Designing a minibinder against a pre-peptidase C-terminal domain protein

A tryptophan sits between two glutamates in a loop of the target, a pre-peptidase C-terminal domain-containing protein from Roseobacteraceae, offering a broad aromatic surface amid negative charge.

Target sequence: MKTLMHFTLALSLALPVTAVAQEVREVHFGAGNFGTMIEGTITGHDYLDYRLGAGAGQQMFVELAVTRSDGFGNVNFNVMPPGAEWEVIYISSNDGNSATVDLPEDGTYTIRVYHLGNDEDAGATSAFTLDLSIQ

Starting binder, 76 residues: QKYRLAFFPDKNGGPKPLLSSRFSKETVKILKELLSDEDASEDEIIEEVKEELGDKLSENDLESLIQFVRMFFRQQ

Modelled complex:
Amino acid sequence: MKTLMHFTLALSLALPVTAVAQEVREVHFGAGNFGTMIEGTITGHDYLDYRLGAGAGQQMFVELAVTRSDGFGNVNFNVMPPGAEWEVIYISSNDGNSATVDLPEDGTYTIRVYHLGNDEDAGATSAFTLDLSIQ
Amino acid sequence: QKYRLAFFPDKNGGPKPLLSSRFSKETVKILKELLSDEDASEDEIIEEVKEELGDKLSENDLESLIQFVRMFFRQQ
Repeated sequence: MKTLMHFTLALSLALPVTAVAQEVREVHFGAGNFGTMIEGTITGHDYLDYRLGAGAGQQMFVELAVTRSDGFGNVNFNVMPPGAEWEVIYISSNDGNSATVDLPEDGTYTIRVYHLGNDEDAGATSAFTLDLSIQ
Repeated sequence: QKYRLAFFPDKNGGPKPLLSSRFSKETVKILKELLSDEDASEDEIIEEVKEELGDKLSENDLESLIQFVRMFFRQQ
């Protein structure tokens, strides 16, 4: 008698619920460029992660502008170093929506864009631009 | 080099602690190691933070880190 070996099918969990609070977008510069302007939207508690490669000793310019909101437009961003879980090197709600940020590590940085305040709880939708460059 | 700390709870909302204090990479590494202990209670972690880091941080920075730990456990 041959022994039948069954592979257990893991229960496939449905899609990342709602949204993926961790929707991730790759940032691409055009040929010969080291900057770009990105358009995006966020709703309520959602946030967007923009991933960008850079080297230690470089600087990132980042500027966020709200272009449309059905709430108060309280949109902010954090810059997170490679591999970060809780680490941030820039917080726009503390220091403003326009910055030049020194980059301490080689690797993939994350710019996380999110709502604060009433826009988050009210489920507002805000459109923004993110002007990025690496120098 | 110095890092701030931010915690994003479950995507269903809740407070987003955004700490203004800055911590060394080594301090953050110690914190991550302490919080990875699934058997430790909040109070045990806070005592470990005081023991491991109390001599290395200002009083205000230590308090900020303790508040981060408390917020971490509230979001569990």

All structures here are modeled, so read every effect on binding as a prediction.

The binder's N-terminal loop runs along the target's Trp86, Glu87 and Val88, while its first and third helices close around the tryptophan. Each candidate carries mutations to the incumbent, the best binder so far.

(1) The model says Leu5Val with Phe72Gln greatly weakens the interface. Both original side chains, in the loop and helix 3 respectively, lie against the target's Trp86. Valine is shorter and glutamine polar, so the pair plausibly strips hydrophobic cover from the ring, though no reliable pose emerges to confirm it.

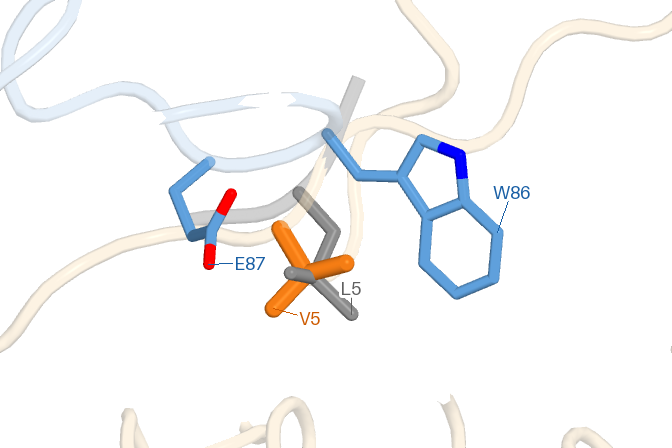
Leu5Val near the target's Trp86 and Glu87, with the old side chain gray, the new one orange and target residues blue. These views use one predicted model apiece and draw its polar contacts as dashes; only those that persist from model to model count as bonds in the text.

(2) Relative to the incumbent, Lys16Arg with Leu19Ile is predicted to bind about the same. The loop's Lys16 loses its contact with target Tyr114 and its salt bridge to Glu120, while position 19 was only marginally involved. Binder Gly14 and Pro15 pick up those same two partners, which may compensate.

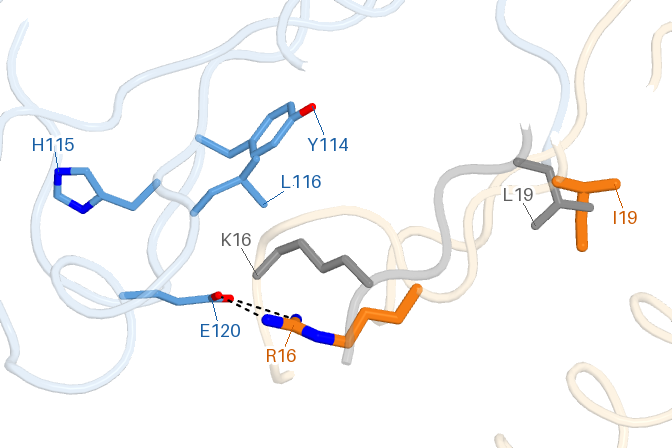
Lys16Arg and Leu19Ile, with the target's Tyr114, Leu116 and Glu120.

(3) For Phe8Tyr with Leu35Ile, predicted binding worsens. Phe8, in the loop, rests against the target's Tyr47, Arg112 and Tyr114, but tyrosine keeps only Tyr47. Ile35 in helix 1 still meets target Trp86, so the likelier problem is fitting the added hydroxyl at position 8.

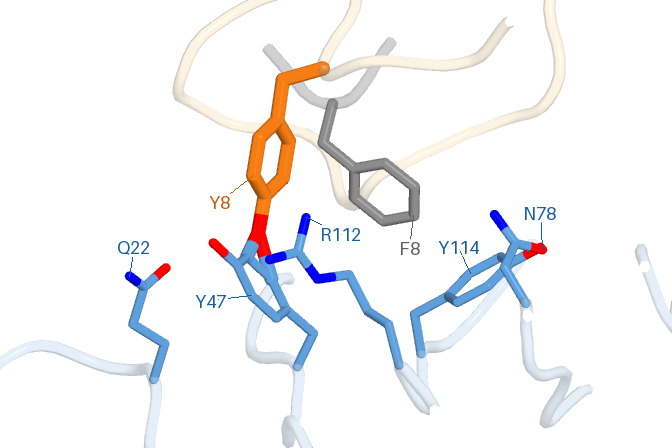
Phe8Tyr among the target's Tyr47, Arg112 and Tyr114.

(4) The Tyr3Phe and Val28Ala candidate has much lower predicted affinity, and cannot be placed with confidence. Tyr3 lies against the target's Pro81, Glu87 and Ile89 and hydrogen-bonds to Glu105; Val28 in helix 1 also touches Glu87. Losing either the hydroxyl or the valine's bulk could be responsible.

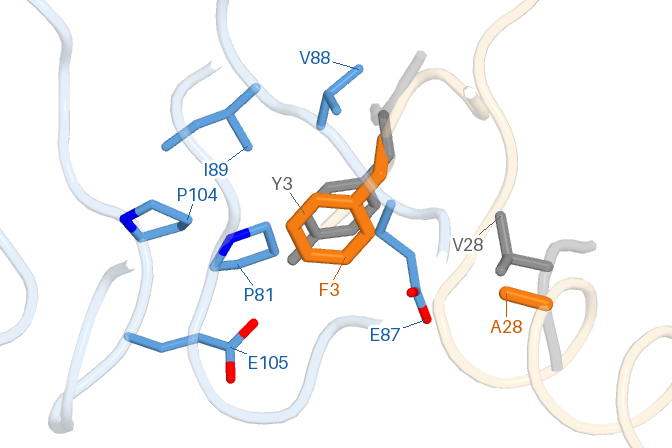
Tyr3Phe and Val28Ala, with the target's Pro81, Glu87, Ile89 and Glu105.

(5) The model says Leu5Phe with Phe7Val weakens the interface. Phe5 reaches the target's Trp86 and Glu87, while Val7 gives up a faint contact with Trp86. Binder Leu35 and Phe72 both leave the tryptophan, suggesting that a larger residue at position 5 crowds its neighbors.

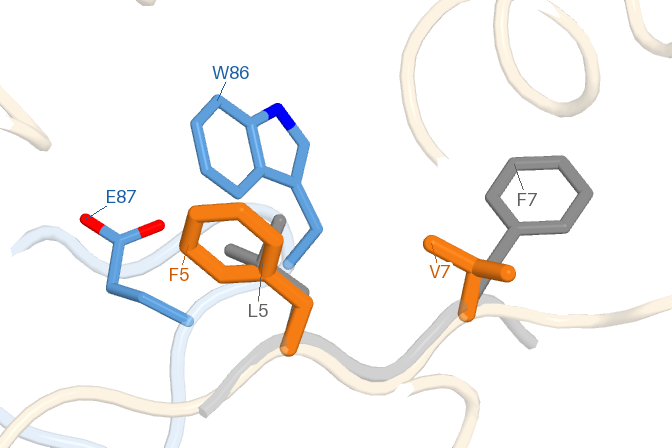
Leu5Phe and Phe7Val beside the target's Trp86 and Glu87.

(6) Against the incumbent, Arg4Gln with Ala6Ser is expected to bind about equally well. Position 4 loses its salt bridge to target Asp95, and position 6 its side-chain contact with Val88. Their backbone hydrogen bonds, to target Val88 and Trp86 respectively, survive and may matter more.

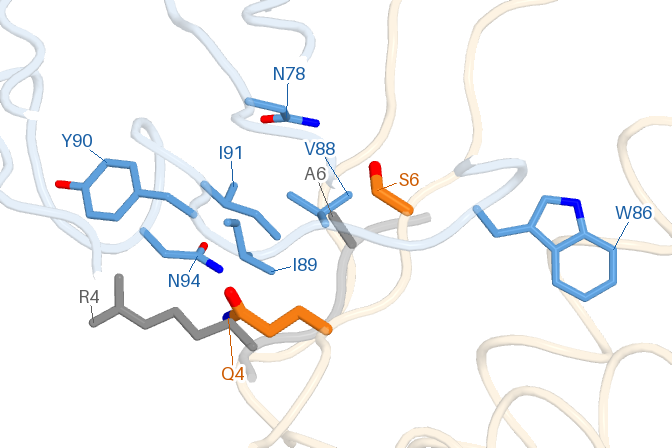
Arg4Gln and Ala6Ser along the target's Trp86, Val88 and Ile91.

(7) With Lys16Phe and Lys32Glu, predicted binding worsens sharply, leaving no dependable pose. Lys32 in helix 1 lies across target Trp86 and pairs with Glu87, so a glutamate there would be expected to repel. Phe16 also cannot pair with target Glu120, though candidate 2 tolerates losing that bridge.

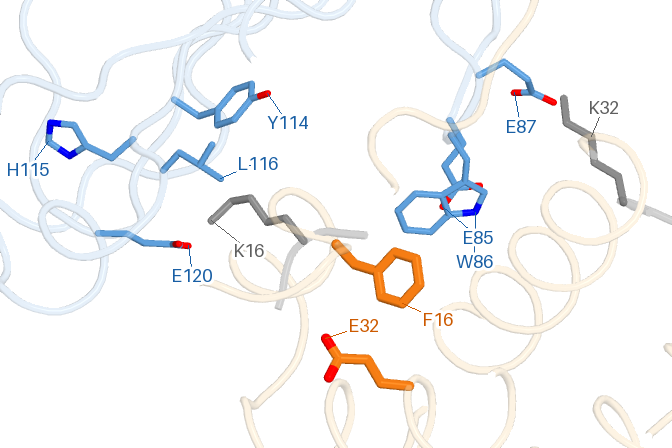
Lys16Phe and Lys32Glu, with the target's Trp86, Glu87, Tyr114 and Glu120.

(8) For Tyr3Ile with Asn12Thr, computed affinity is far lower. Of the tyrosine's target partners, isoleucine keeps only Glu87, and the binder shifts position. Asn12 merely grazes target His45, so the missing ring and hydroxyl at position 3 are the stronger suspects.

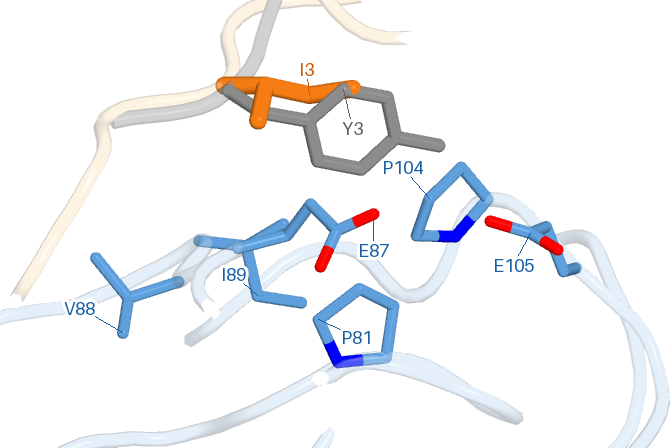
Tyr3Ile beside the target's Pro81, Glu87, Ile89 and Glu105.

(9) The model says Phe7Tyr with Phe72Glu weakens the interface. Position 7 only brushes target Trp86 either way, but position 72 goes from firm contact to almost none. A carboxylate is probably poor cover for an aromatic ring flanked by acids.

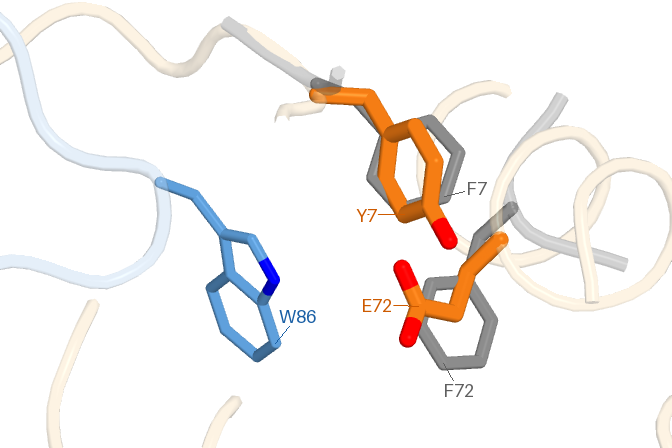
Phe72Glu and Phe7Tyr around the target's Trp86.

(10) Relative to the incumbent, Leu5Gln with Lys11Asp is predicted to bind far worse, and its placement is uncertain. Lys11 hardly reaches the target's Thr18 and Val20, whereas Leu5 sits against Trp86. A polar group in that hydrophobic cluster is a plausible cause, although the charge reversal may contribute.

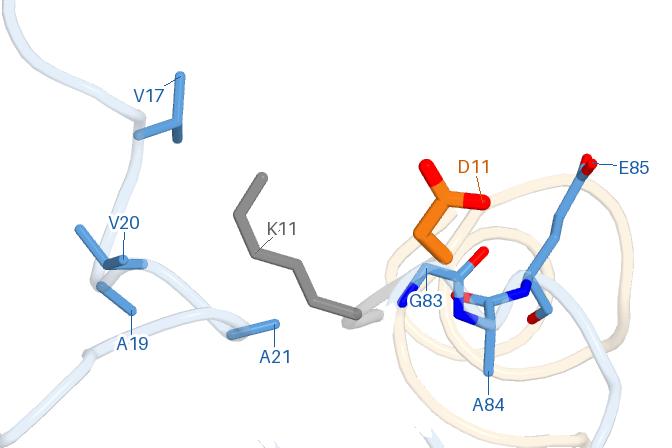
Lys11Asp, laid onto the earlier design's pose, near the target's Val20, Ala84 and Glu85.

(11) For Phe8Ile with Lys25His, predicted binding falls steeply. The pair removes the ring that meets target Tyr47, Arg112 and Tyr114, along with the helix 1 lysine that pairs with Glu105. Without a trustworthy pose, neither loss can be singled out.

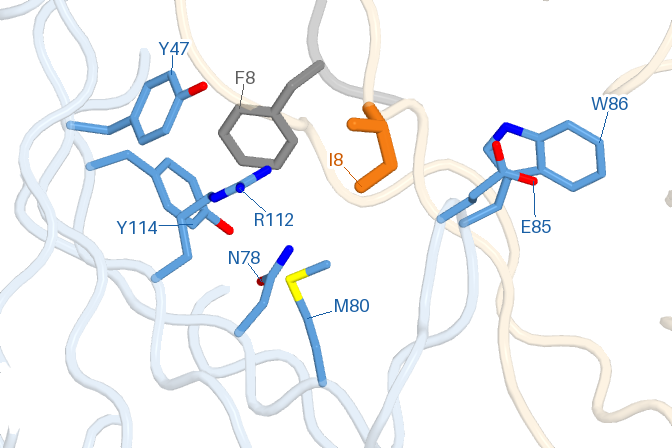
Phe8Ile among the target's Tyr47, Asn78, Arg112 and Tyr114.

(12) The Gly13Gln and Lys16His candidate has much lower modeled affinity and no convincing pose. Gly13 sits at the fringe of target His45 and Glu120, and its flexibility may let the loop turn. Lys16's contacts are dispensable in candidate 2, but both ring-bearing replacements appear in poor candidates, so shape could matter.

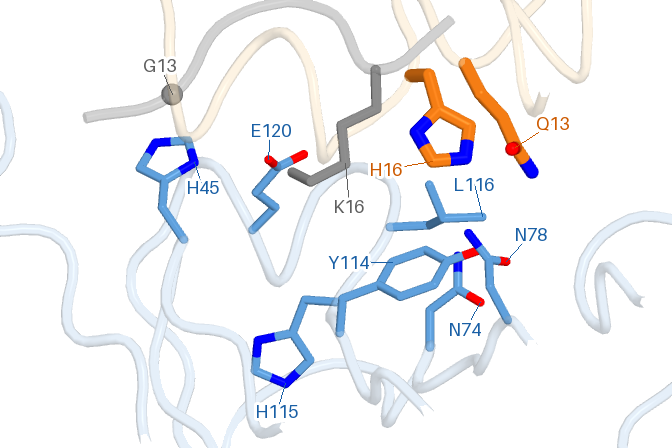
Lys16His and Gly13Gln, with the target's His45, Tyr114 and Glu120.

(13) The model says Ala6Thr with Leu65Met strengthens the interface. Thr6 keeps alanine's backbone bond to target Trp86 and contact with Val88, and its branched side chain may favor an extended backbone. Binder Leu5, Phe7 and Lys25 gain packing against target Glu87, Trp86 and Glu105 respectively, while Arg4 loses Ile91 and Asp95. Position 65 in helix 3 makes no lasting target contact but could act indirectly. Both mutations carry forward in the new incumbent.

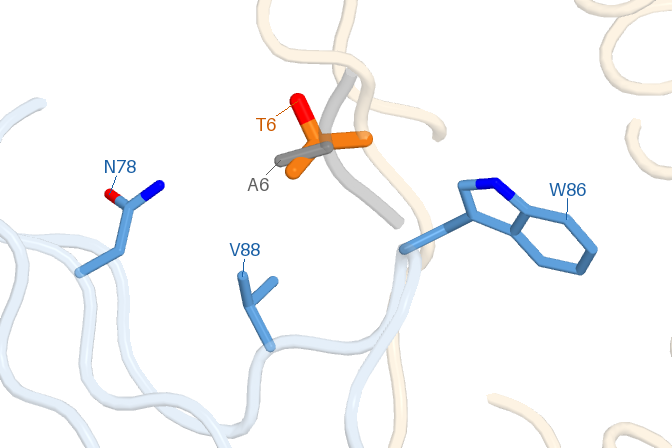
Ala6Thr beside the target's Asn78, Trp86 and Val88.

(14) Relative to this incumbent, Arg4Asn with Thr6Ala is predicted to bind worse. The backbone bonds persist and Asn4 touches target Ile91, but position 6 leaves Val88, the pose shifts, and the packing just gained disappears. This supports a role for threonine, though Arg4Asn clouds the comparison.

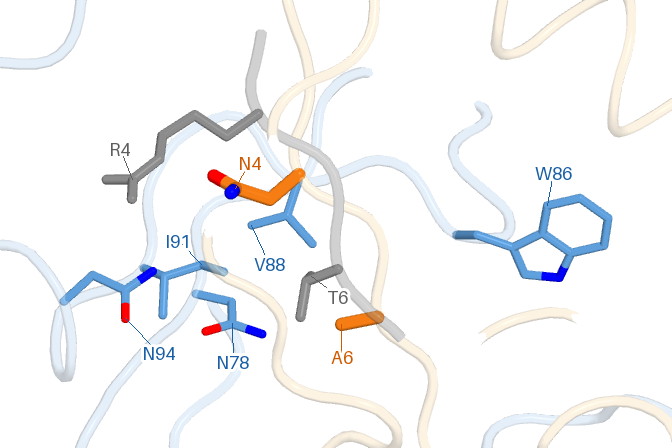
Arg4Asn and Thr6Ala along the target's Trp86, Val88 and Ile91.

(15) With Phe8Gln and Arg22His, predicted binding improves. Gln8 trades the phenylalanine's partners for hydrogen bonds to target Asn78 and the Glu87 backbone, plus contact with Met80. Binder Pro9 takes over target Arg112 and Tyr114, while Lys16 lets go of Tyr114 and Glu120. A flexible amide seems to reach polar groups that tyrosine and isoleucine may not. Position 22 loses only a faint contact with target Asp95, but its share is untested. This candidate becomes the incumbent.

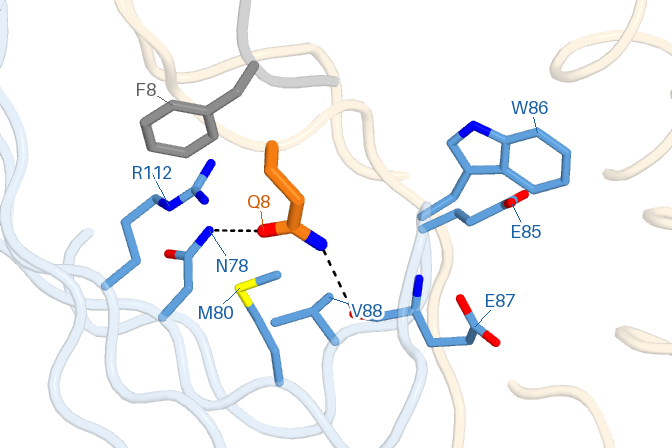
Phe8Gln with the target's Asn78, Met80, Glu87 and Arg112.

(16) For Pro15Ile with Lys25Ile, computed affinity is lower than the incumbent's. Ile25 still touches target Glu105 but cannot form the salt bridge, which suggests the charge matters. Position 15 has no stable target contact either way, although removing proline may loosen the loop.

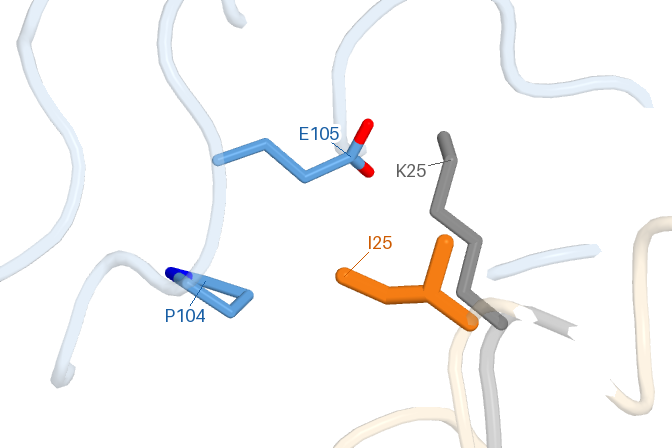
Lys25Ile beside the target's Pro104 and Glu105.

(17) The model says Arg4Asn with Leu18Asn greatly weakens the interface. Asn4 keeps the backbone bond to target Val88. Asn18, like leucine, touches target Ile91, and it now hydrogen-bonds to Asn94. However, binder Gln8 and Pro9 lose their bonds to the target's Glu87 backbone and Arg112, so one local gain apparently comes with a disturbed loop.

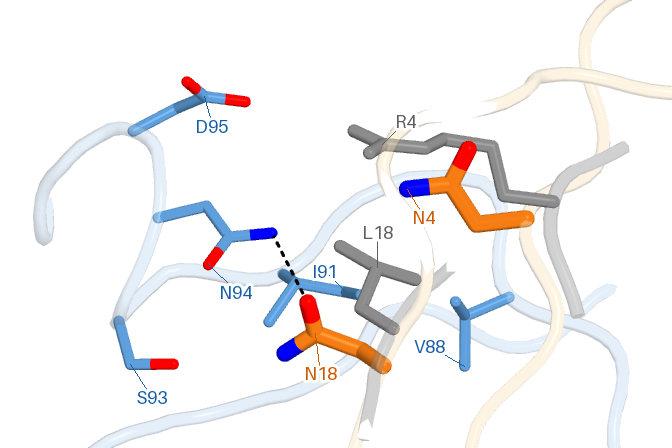
Arg4Asn and Leu18Asn, with the target's Val88, Ile91 and Asn94.

The best design is candidate 15, carrying Ala6Thr, Phe8Gln, Arg22His and Leu65Met. It is predicted to bind far better than the starting binder, with a confidently modeled interface.

Final sequence: QKYRLTFQPDKNGGPKPLLSSHFSKETVKILKELLSDEDASEDEIIEEVKEELGDKLSENDLESMIQFVRMFFRQQ

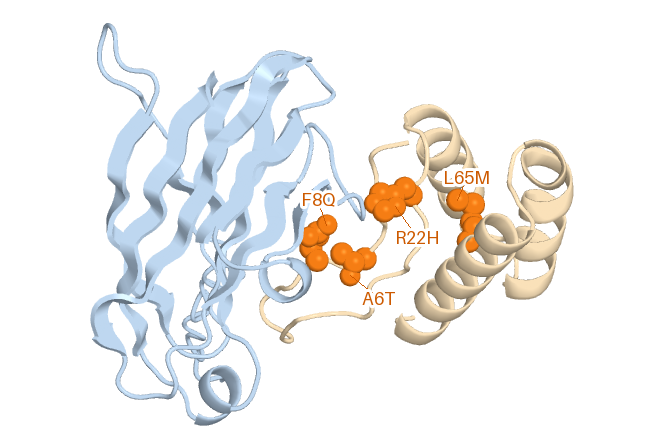
The final complex, with the target pale blue, the binder pale orange and side chains that differ from the start as orange spheres.

Because every mutation comes paired with another, single-position preferences are inferences. Above all, the predictions favor enclosing the target's Trp86 with hydrophobic side chains: binder Leu5, Phe7, Leu31, Leu35, Phe68 and Phe72. Beside this cluster, binder positions 4 and 6 should keep their backbone bonds to target Val88 and Trp86, with threonine preferred at 6.

Around that center, the models favor tyrosine at binder position 3, reaching target Pro81, Ile89 and Glu105, and glutamine at 8, bonding to Asn78 and the Glu87 backbone. They also favor lysines at binder positions 25 and 32, facing target Glu105 and Glu87, and leucine at 18 against Ile91. The salt bridges to target Asp95 and Glu120 look optional.

The predictions argue against polar replacements at binder positions 5 and 72, resizing Leu5, an acid at 32, rings at 16, and giving up Tyr3 or Gly13.